The surface that this binder covered on its target, a DUF488 family protein from Bacillota, consisted mostly of loops, with a few helical residues alongside. It mixed hydrophobic side chains with polar and charged ones, including several arginines.

Target sequence: MNSTNGSNAVVITGSVSSIRSIDCDEIWQITRGGPDVGDAARVFAFAPSPALFQEYRNHWRQKDPEEWWGLYVRQFREELHSQEVEIAVEKLHARVESGRTIALVCFCKDSQYCHRSLVAEFLKDRGFIVEEHQSPRPIDSGIAQVTMFV

The starting design was a 91-residue minibinder: NENIYDLTKTEIKDFANYMEEKIKDDKDKQIKKIMKAHIKSLRKALKESKNESDYLSESDAELKDDLENAYDFFKDNPSDSLKEWFRRVRQ

Backbone model:
């Protein structure tokens, strides 16, 4: 017998630039800066702190990510151990338990060097099912090696 | 070579105007709302820039961030207009 109907806890992470193709009930914008994404709730708990965002924006963004990503990861993971984050996790859990699919979005096109990938890992460790939104693929879906890089 | 950080503030202002013109043709209300927010944010950053040069500098980090976000969204959410704009500006 399958699990209860609508009980799979699915969180989607993705880019604002792909918002049109993200199928979800609710959008949470997890950015510190930038414009509002439609009617999405701003969830600063999953965004970098103002200080970390300023460091990234002013000093790291235009450099090779291999020079700064390790420092970013260490700091951002530490920031996820706050009461604000625990409150946001509780709210996310309640929505997922009610059968809603929630999308966490930021502006980066790729998740590879983006805090949304760290939020995804964090939530998976907390028992959520989290999937990064995939842009439409070329018609040939037989390409087997794409996942080797993740 | 379409390096958006080589754009002058004058060219960025023109980009904002172009985006505003083109978004009128989009039928998707969510996309229009998001693009309008990008345009507003970009124009605010242009107005608040303290750098007197028309060329971007290190002090324009917020403007560069707003520009990149707007460019990425517009590139994916109207298809061919962006290539045309670059051609016109860089003639």
């Amino acid at each position: 017998m399958n699990s209860t109907n609508g009980s799979n806890a699915v969180v989607i992470t993705g880019s604002v630039s792909s918002i049109r193709s993200i199928d979800c009930d609710e959008i949470w914008q997890i950015t510190r800066g930038g414009p509002d994404v439609g009617d999405a709730a701003r969830v600063f708990a999953f965004a970098p702190s103002p200080a970390l965002f300023q460091e990234y924006r002013n000093h790291w963004r235009q450099k090779d990510p291999e020079e700064w990503w390790g420092l970013y990861v260490r700091q951002f993971r530490e920031e996820l151990h706050s009461q604000e984050v625990e409150i946001a996790v509780e709210k996310l859990h309640a929505r997922v338990e009610s059968g809603r699919t929630i999308a966490l979005v930021c502006f980066c096109k790729d998740s590879q060097y983006c805090h949304r990938s760290l939020v995804a890992e964090f939530l998976k460790d907390r028992g959520f099912i989290v999937e990064e939104h995939q842009s439409p693929r070329p018609i040939d879906s037989g390409i087997a090696q794409v996942t080797m890089f993740v | 070579n379409e390096n958006i950080y080589d754009l002058t503030k004058t060219e960025i202002k023109d980009f904002a105007n172009y985006m505003e013109e083109k978004i009128k043709d989009d039928k998707d209300k969510q996309i229009k709302k998001i693009m309008k927010a990008h345009i507003k944010s970009l124009r605010k950053a242009l107005k608040e820039s303290k750098n007197e040069s028309d060329y971007l500098s290190e002090s324009d980090a917020e403007l560069k961030d707003d520009l990149e976000n707007a460019y990425d969204f517009f590139k994916d959410n109207p298809s061919d207009s962006l290539k045309e704009w670059f051609r016109r500006v860089r003639q």

All structures and outcomes here were computed, and none was measured in an experiment.

At the outset, the binder's second helix lay along the target loop from P35 to D39. Its third helix ran from target R57 and R61, past F107 and K109, to V16 and S17. Each mutant was made from the best design so far, called the template, and compared with it. Edits always refer to binder residues.

The first mutant, I34V/D65I, changed an isoleucine resting on target V37 and an aspartate that lay against target R57 and formed a salt bridge with R61. It was expected to reduce affinity sharply, and no reliable binding pose emerged. Shorter hydrophobic reach, loss of the charge pair, or both may have been responsible.

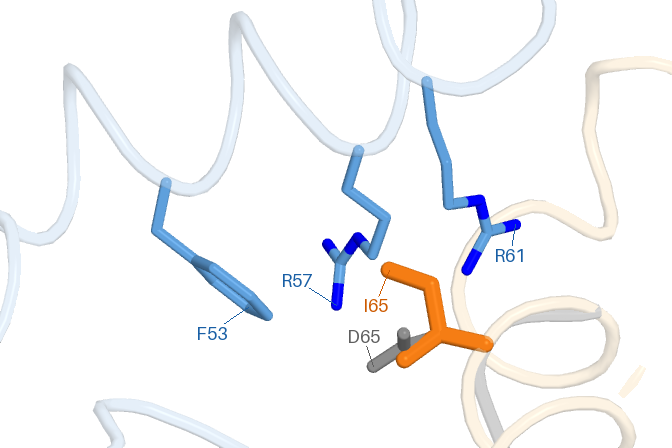
D65I is overlaid on the earlier pose near target F53, R57 and R61, with the old side chain gray, the new one orange and target residues blue. In every panel, a dashed line is a polar contact in that particular model; the text follows the consensus of the predictions, so the two can differ.

Q30L/P78F replaced a second-helix glutamine that grazed target I19 and I27, and a loop proline with no lasting contact. The pair was expected to enhance affinity and became the template. Binder L30 only brushed target I19 and G38, and F78 stayed out of contact, but binder N77 gained a hydrogen bond to target R20. The benefit may have come indirectly, through a small shift in fit.

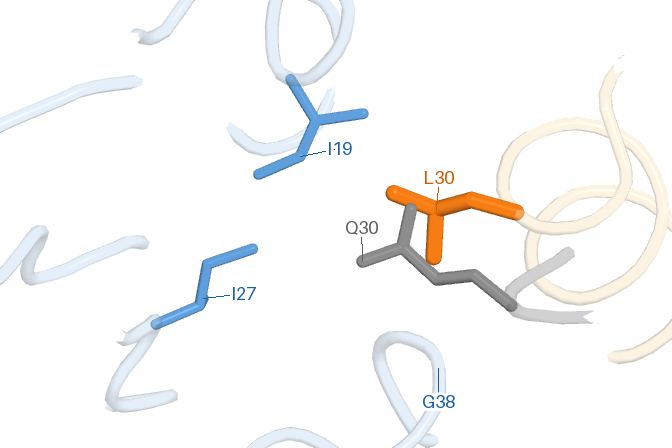
Q30L is shown with target I19, I27 and G38.

A37L/K75I altered an alanine lightly touching target P35 and D36, and a third-helix lysine without a steady partner. A large reduction in affinity was predicted, with no dependable pose. Leucine may have crowded the target loop, although its effect was not isolated.

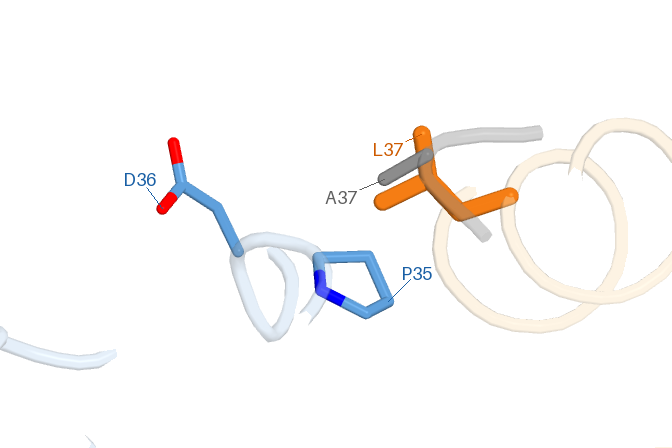
A37L is shown beside target P35 and D36.

F73Y added a hydroxyl to the third-helix ring that sat against target V16 and S17. This alone was expected to reduce affinity greatly, and the binder could not be placed with confidence. The site probably lacked either room or a hydrogen-bond partner for the polar tip.

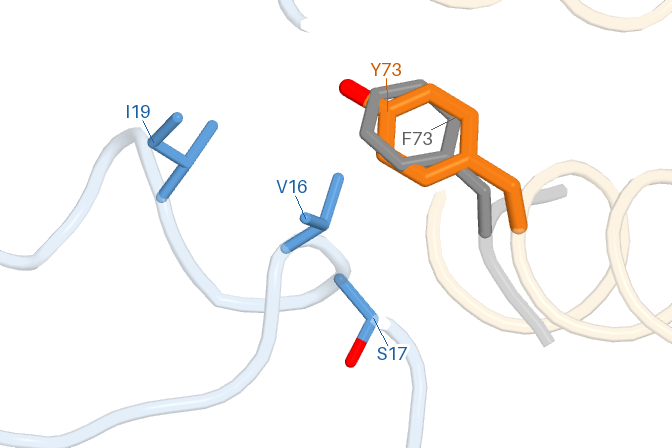
F73Y appears with target V16, S17 and I19.

D76E lengthened a third-helix aspartate that touched and hydrogen-bonded to target S17 and paired with target K109. Predicted affinity was enhanced, and the edit was kept. The glutamate still lay against S17 but made neither polar bond. Binder F73 now reached target I19, while binder A61 left target R57. The extra methylene may have let the helix settle into better hydrophobic packing.

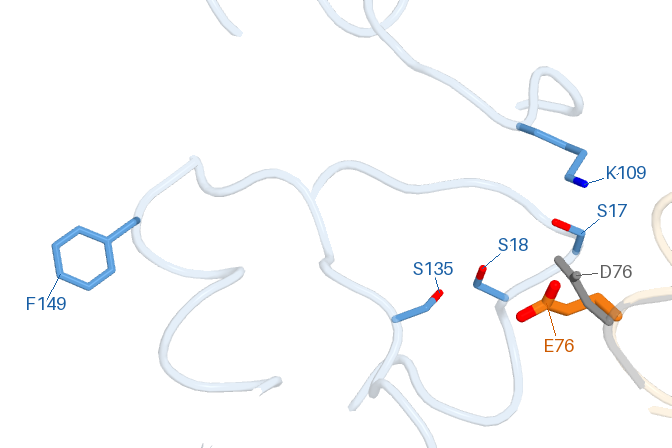
D76E is drawn among target S17, S18, K109, S135 and F149.

E76Y/N77D changed that glutamate on target S17 and the adjacent asparagine, which hydrogen-bonded to the target's S17 backbone and to R20. Affinity was expected to fall steeply, and no trustworthy pose remained. Aspartate lacks the amide's hydrogen-bond donor, and tyrosine is bulky and uncharged, so either could have upset this polar cluster.

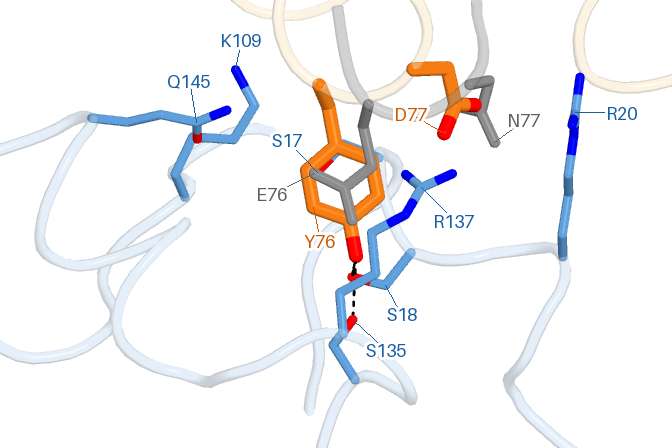
E76Y/N77D is shown with target residues including S17, R20, K109 and S135.

N69Y/Y71H replaced two third-helix residues, an asparagine against target F107 and a tyrosine with no stable contact. This mutant was expected to enhance affinity and took over as the template. Binder Y69 covered target G34 as well as F107, whereas H71 found no partner. A broad ring suits a surface of glycine and phenylalanine, which offers a likely explanation, though the edits were not tested separately.

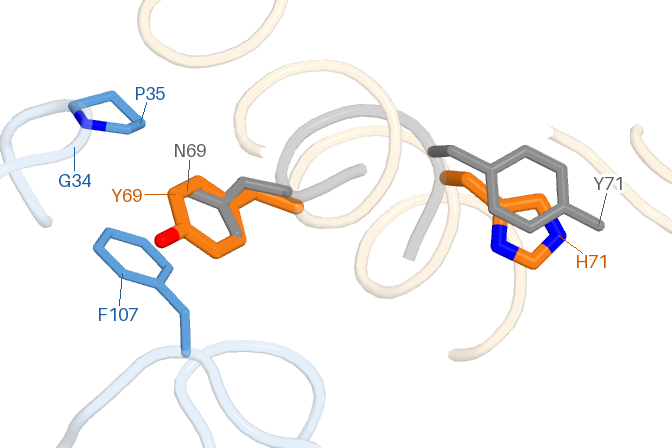
N69Y/Y71H appears with target G34, P35 and F107.

D66N neutralized a third-helix aspartate that made no steady contact. Predicted affinity was essentially unchanged, and the template stood. The asparagine skimmed target G34 and P35, apparently too lightly to matter.

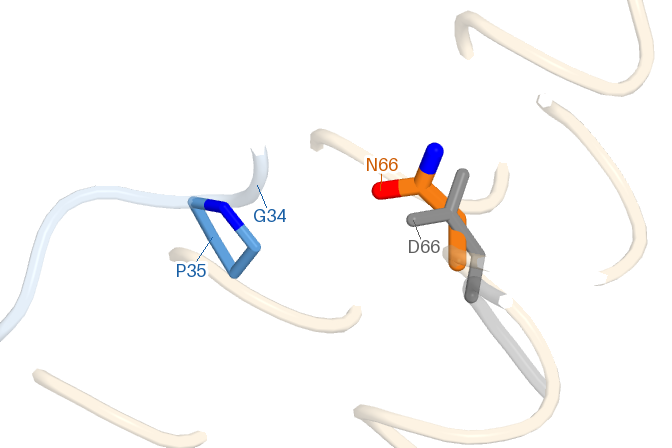
D66N is drawn near target G34 and P35.

N17D put a charge on the first helix, at a position out of contact with the target. No real change in affinity was expected, so the edit was left behind. The aspartate also touched no target residue, which probably explained the indifference.

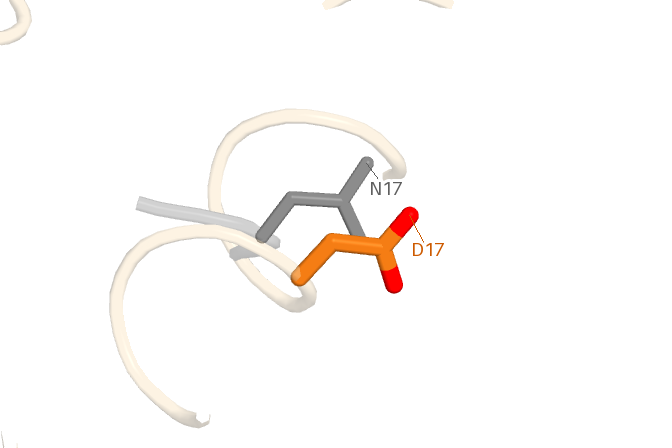
N17D is shown with no target residue close enough to draw.

K33N/E76L removed two charges. The lysine had rested on target G38 and paired with D39, while the glutamate touched target S17 and by now hydrogen-bonded to S135. The mutant was predicted to reduce affinity severely and gave no reliable pose. Losing polar partners on both helices was a plausible cause.

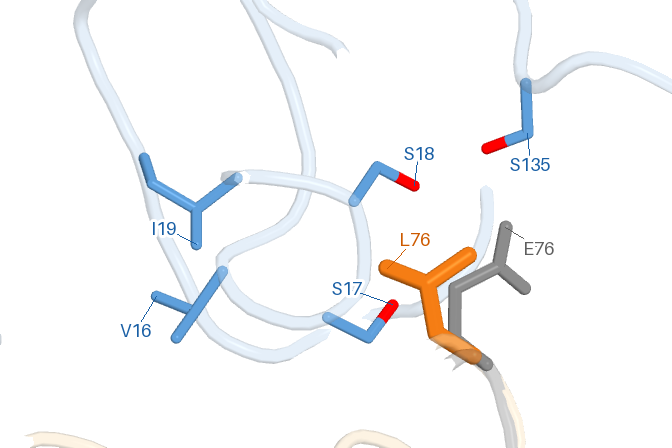
E76L is overlaid on the earlier pose with target V16, S17, S18, I19 and S135.

D28R/F73I changed a loop aspartate that formed a salt bridge with target R20, and the phenylalanine on target V16, S17 and I19. Much lower affinity was expected, and the binder's placement became uncertain. Arginine could have repelled R20, and the smaller, branched isoleucine may not have filled the ring's place.

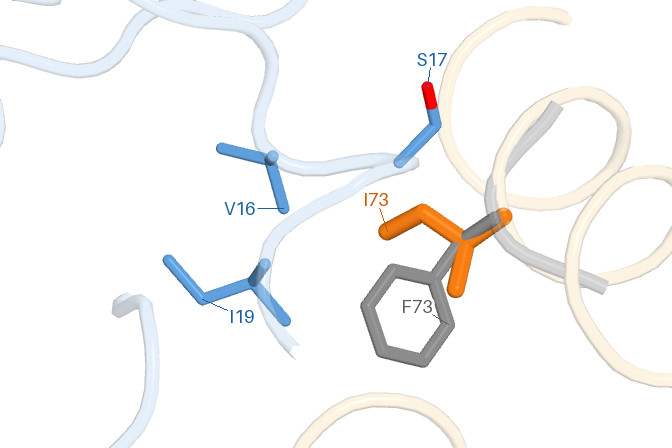
F73I is shown against target V16, S17 and I19.

E68Q/D72Y replaced two third-helix acids, the first paired with target R61 and the second lying against target K109. Together the edits were expected to reduce affinity greatly. Binder Q68 lost the salt bridge, Y72 merely grazed target S17 and F107, and binder S41 came off target P35. Removing two negative charges probably weakened attraction to this basic surface.

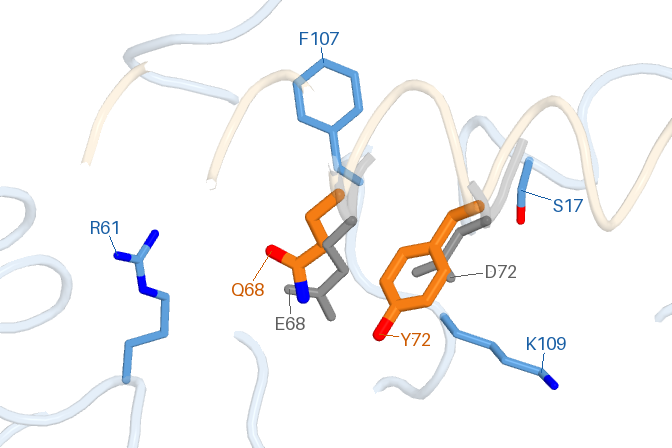
E68Q/D72Y appears with target S17, R61, F107 and K109.

E62D/K64M, earlier in that helix, shortened a glutamate resting on target R57 and replaced a lysine that just reached target R61. The prediction was for reduced affinity. Binder D62 formed a salt bridge with R57 and M64 remained marginal, but binder D65 no longer packed against R61. The new charge pair may not have repaid the lost packing.

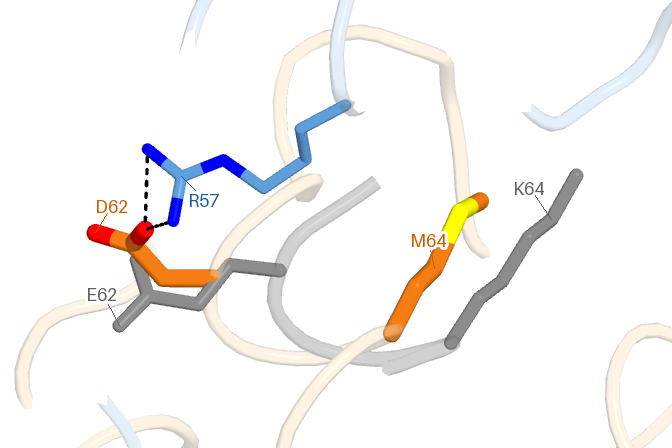
E62D/K64M is drawn with target R57.

K75E reversed the charge of a lysine that had no consistent contact. Affinity was expected to stay about level, and the template was retained. The glutamate did form a salt bridge with target K109, but exposed charge pairs compete with water and may add little.

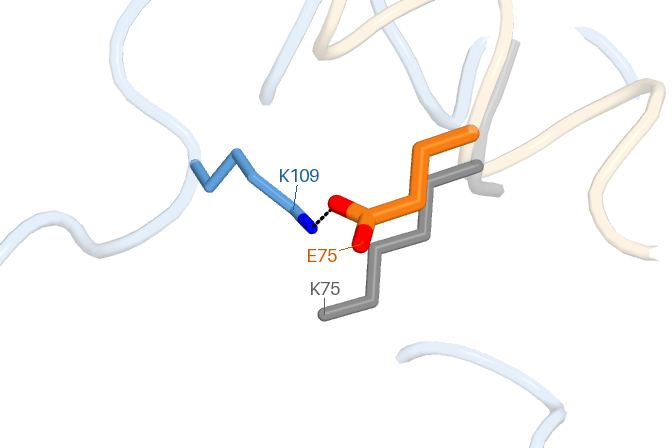
K75E is shown beside target K109.

D72N/K75E combined that reversal with an amide in place of the aspartate against target K109. Predicted affinity again hardly moved, and neither edit was kept. Binder N72 stayed on K109 and gained a backbone hydrogen bond with target S17, while binder E75 paired with K109. Binder D65 lost its packing on target R61, perhaps offsetting the gains.

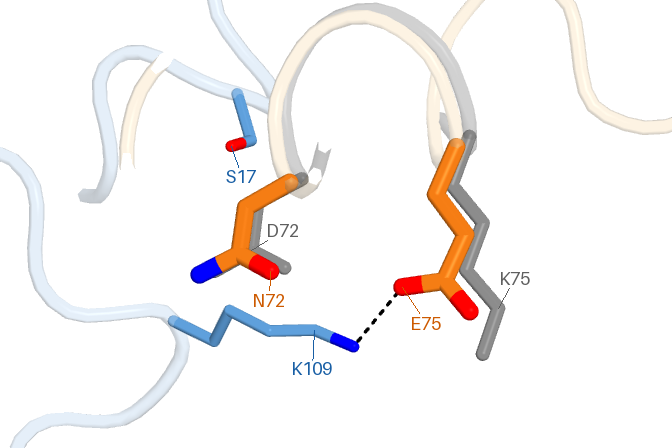
D72N/K75E appears with target S17 and K109.

I34Y/H38W enlarged two second-helix residues, the isoleucine on target I19 and V37 and the histidine on target P35. The edits were expected to reduce affinity drastically, leaving no credible pose. The larger rings probably could not fit between helix and target loop.

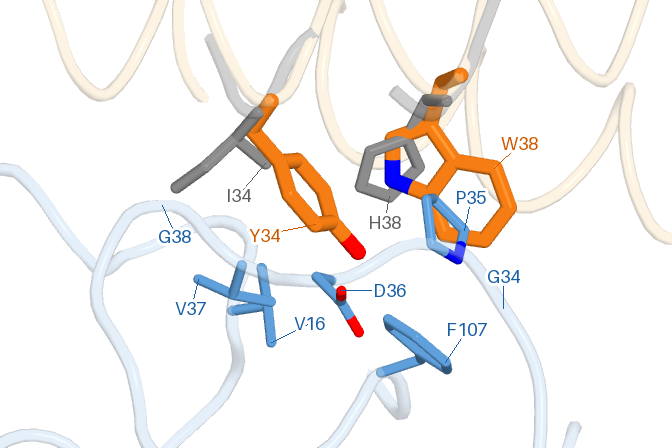
I34Y/H38W is shown with target V16, G34 through G38, and F107.

D28Y exchanged the loop aspartate paired with target R20 for an aromatic residue. Reduced affinity was predicted. The tyrosine lay against R20 but could not form the salt bridge, suggesting that charge mattered more here than added surface.

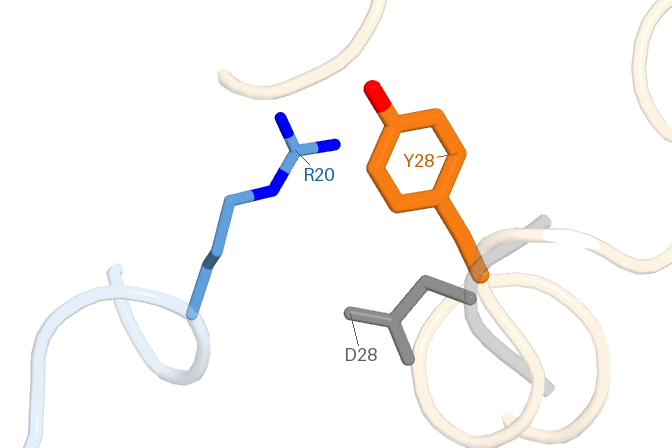
D28Y is drawn beside target R20.

The best design overall was therefore the template carrying Q30L/N69Y/Y71H/D76E/P78F. Its interface was modelled with confidence, and its affinity was expected to be far higher than that of the starting design.

Final sequence: NENIYDLTKTEIKDFANYMEEKIKDDKDKLIKKIMKAHIKSLRKALKESKNESDYLSESDAELKDDLEYAHDFFKENFSDSLKEWFRRVRQ

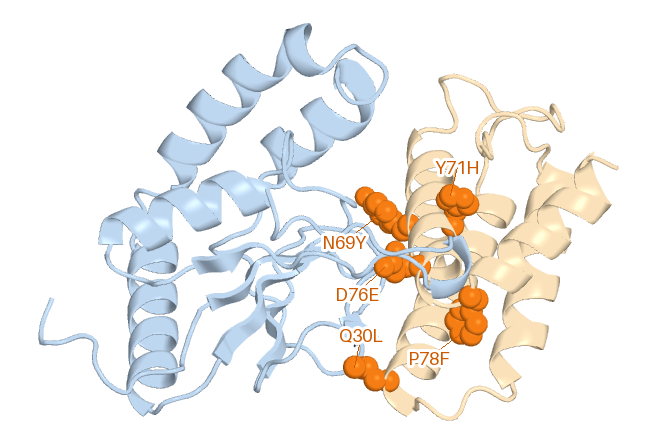
The final complex has the target in pale blue, the binder in pale orange and side chains that differ from the start as orange spheres.

The predictions favored a closely fitted, largely hydrophobic center. On the binder's third helix, this meant phenylalanine at 73 against target V16, S17 and I19, and probably tyrosine at 69 over target G34 and F107. On the second helix, it meant keeping I34 on target I19 and V37, and H38 on target P35.

Around that center they favored complementary polar groups: binder acids at 28 for target R20 and at 65 and 68 for target R61, and a lysine at 33 for target D39. Glutamate was preferred to aspartate at binder position 76, beside an asparagine at 77 that hydrogen-bonded to target S17 and R20.

The clearest things to avoid were tyrosines at binder positions 73 and 28, each tested alone. Paired edits also argued, less directly, against adding bulk at 34, 37 or 38 and against stripping charges that already had partners. An extra salt bridge at the edge was not enough to enhance predicted affinity.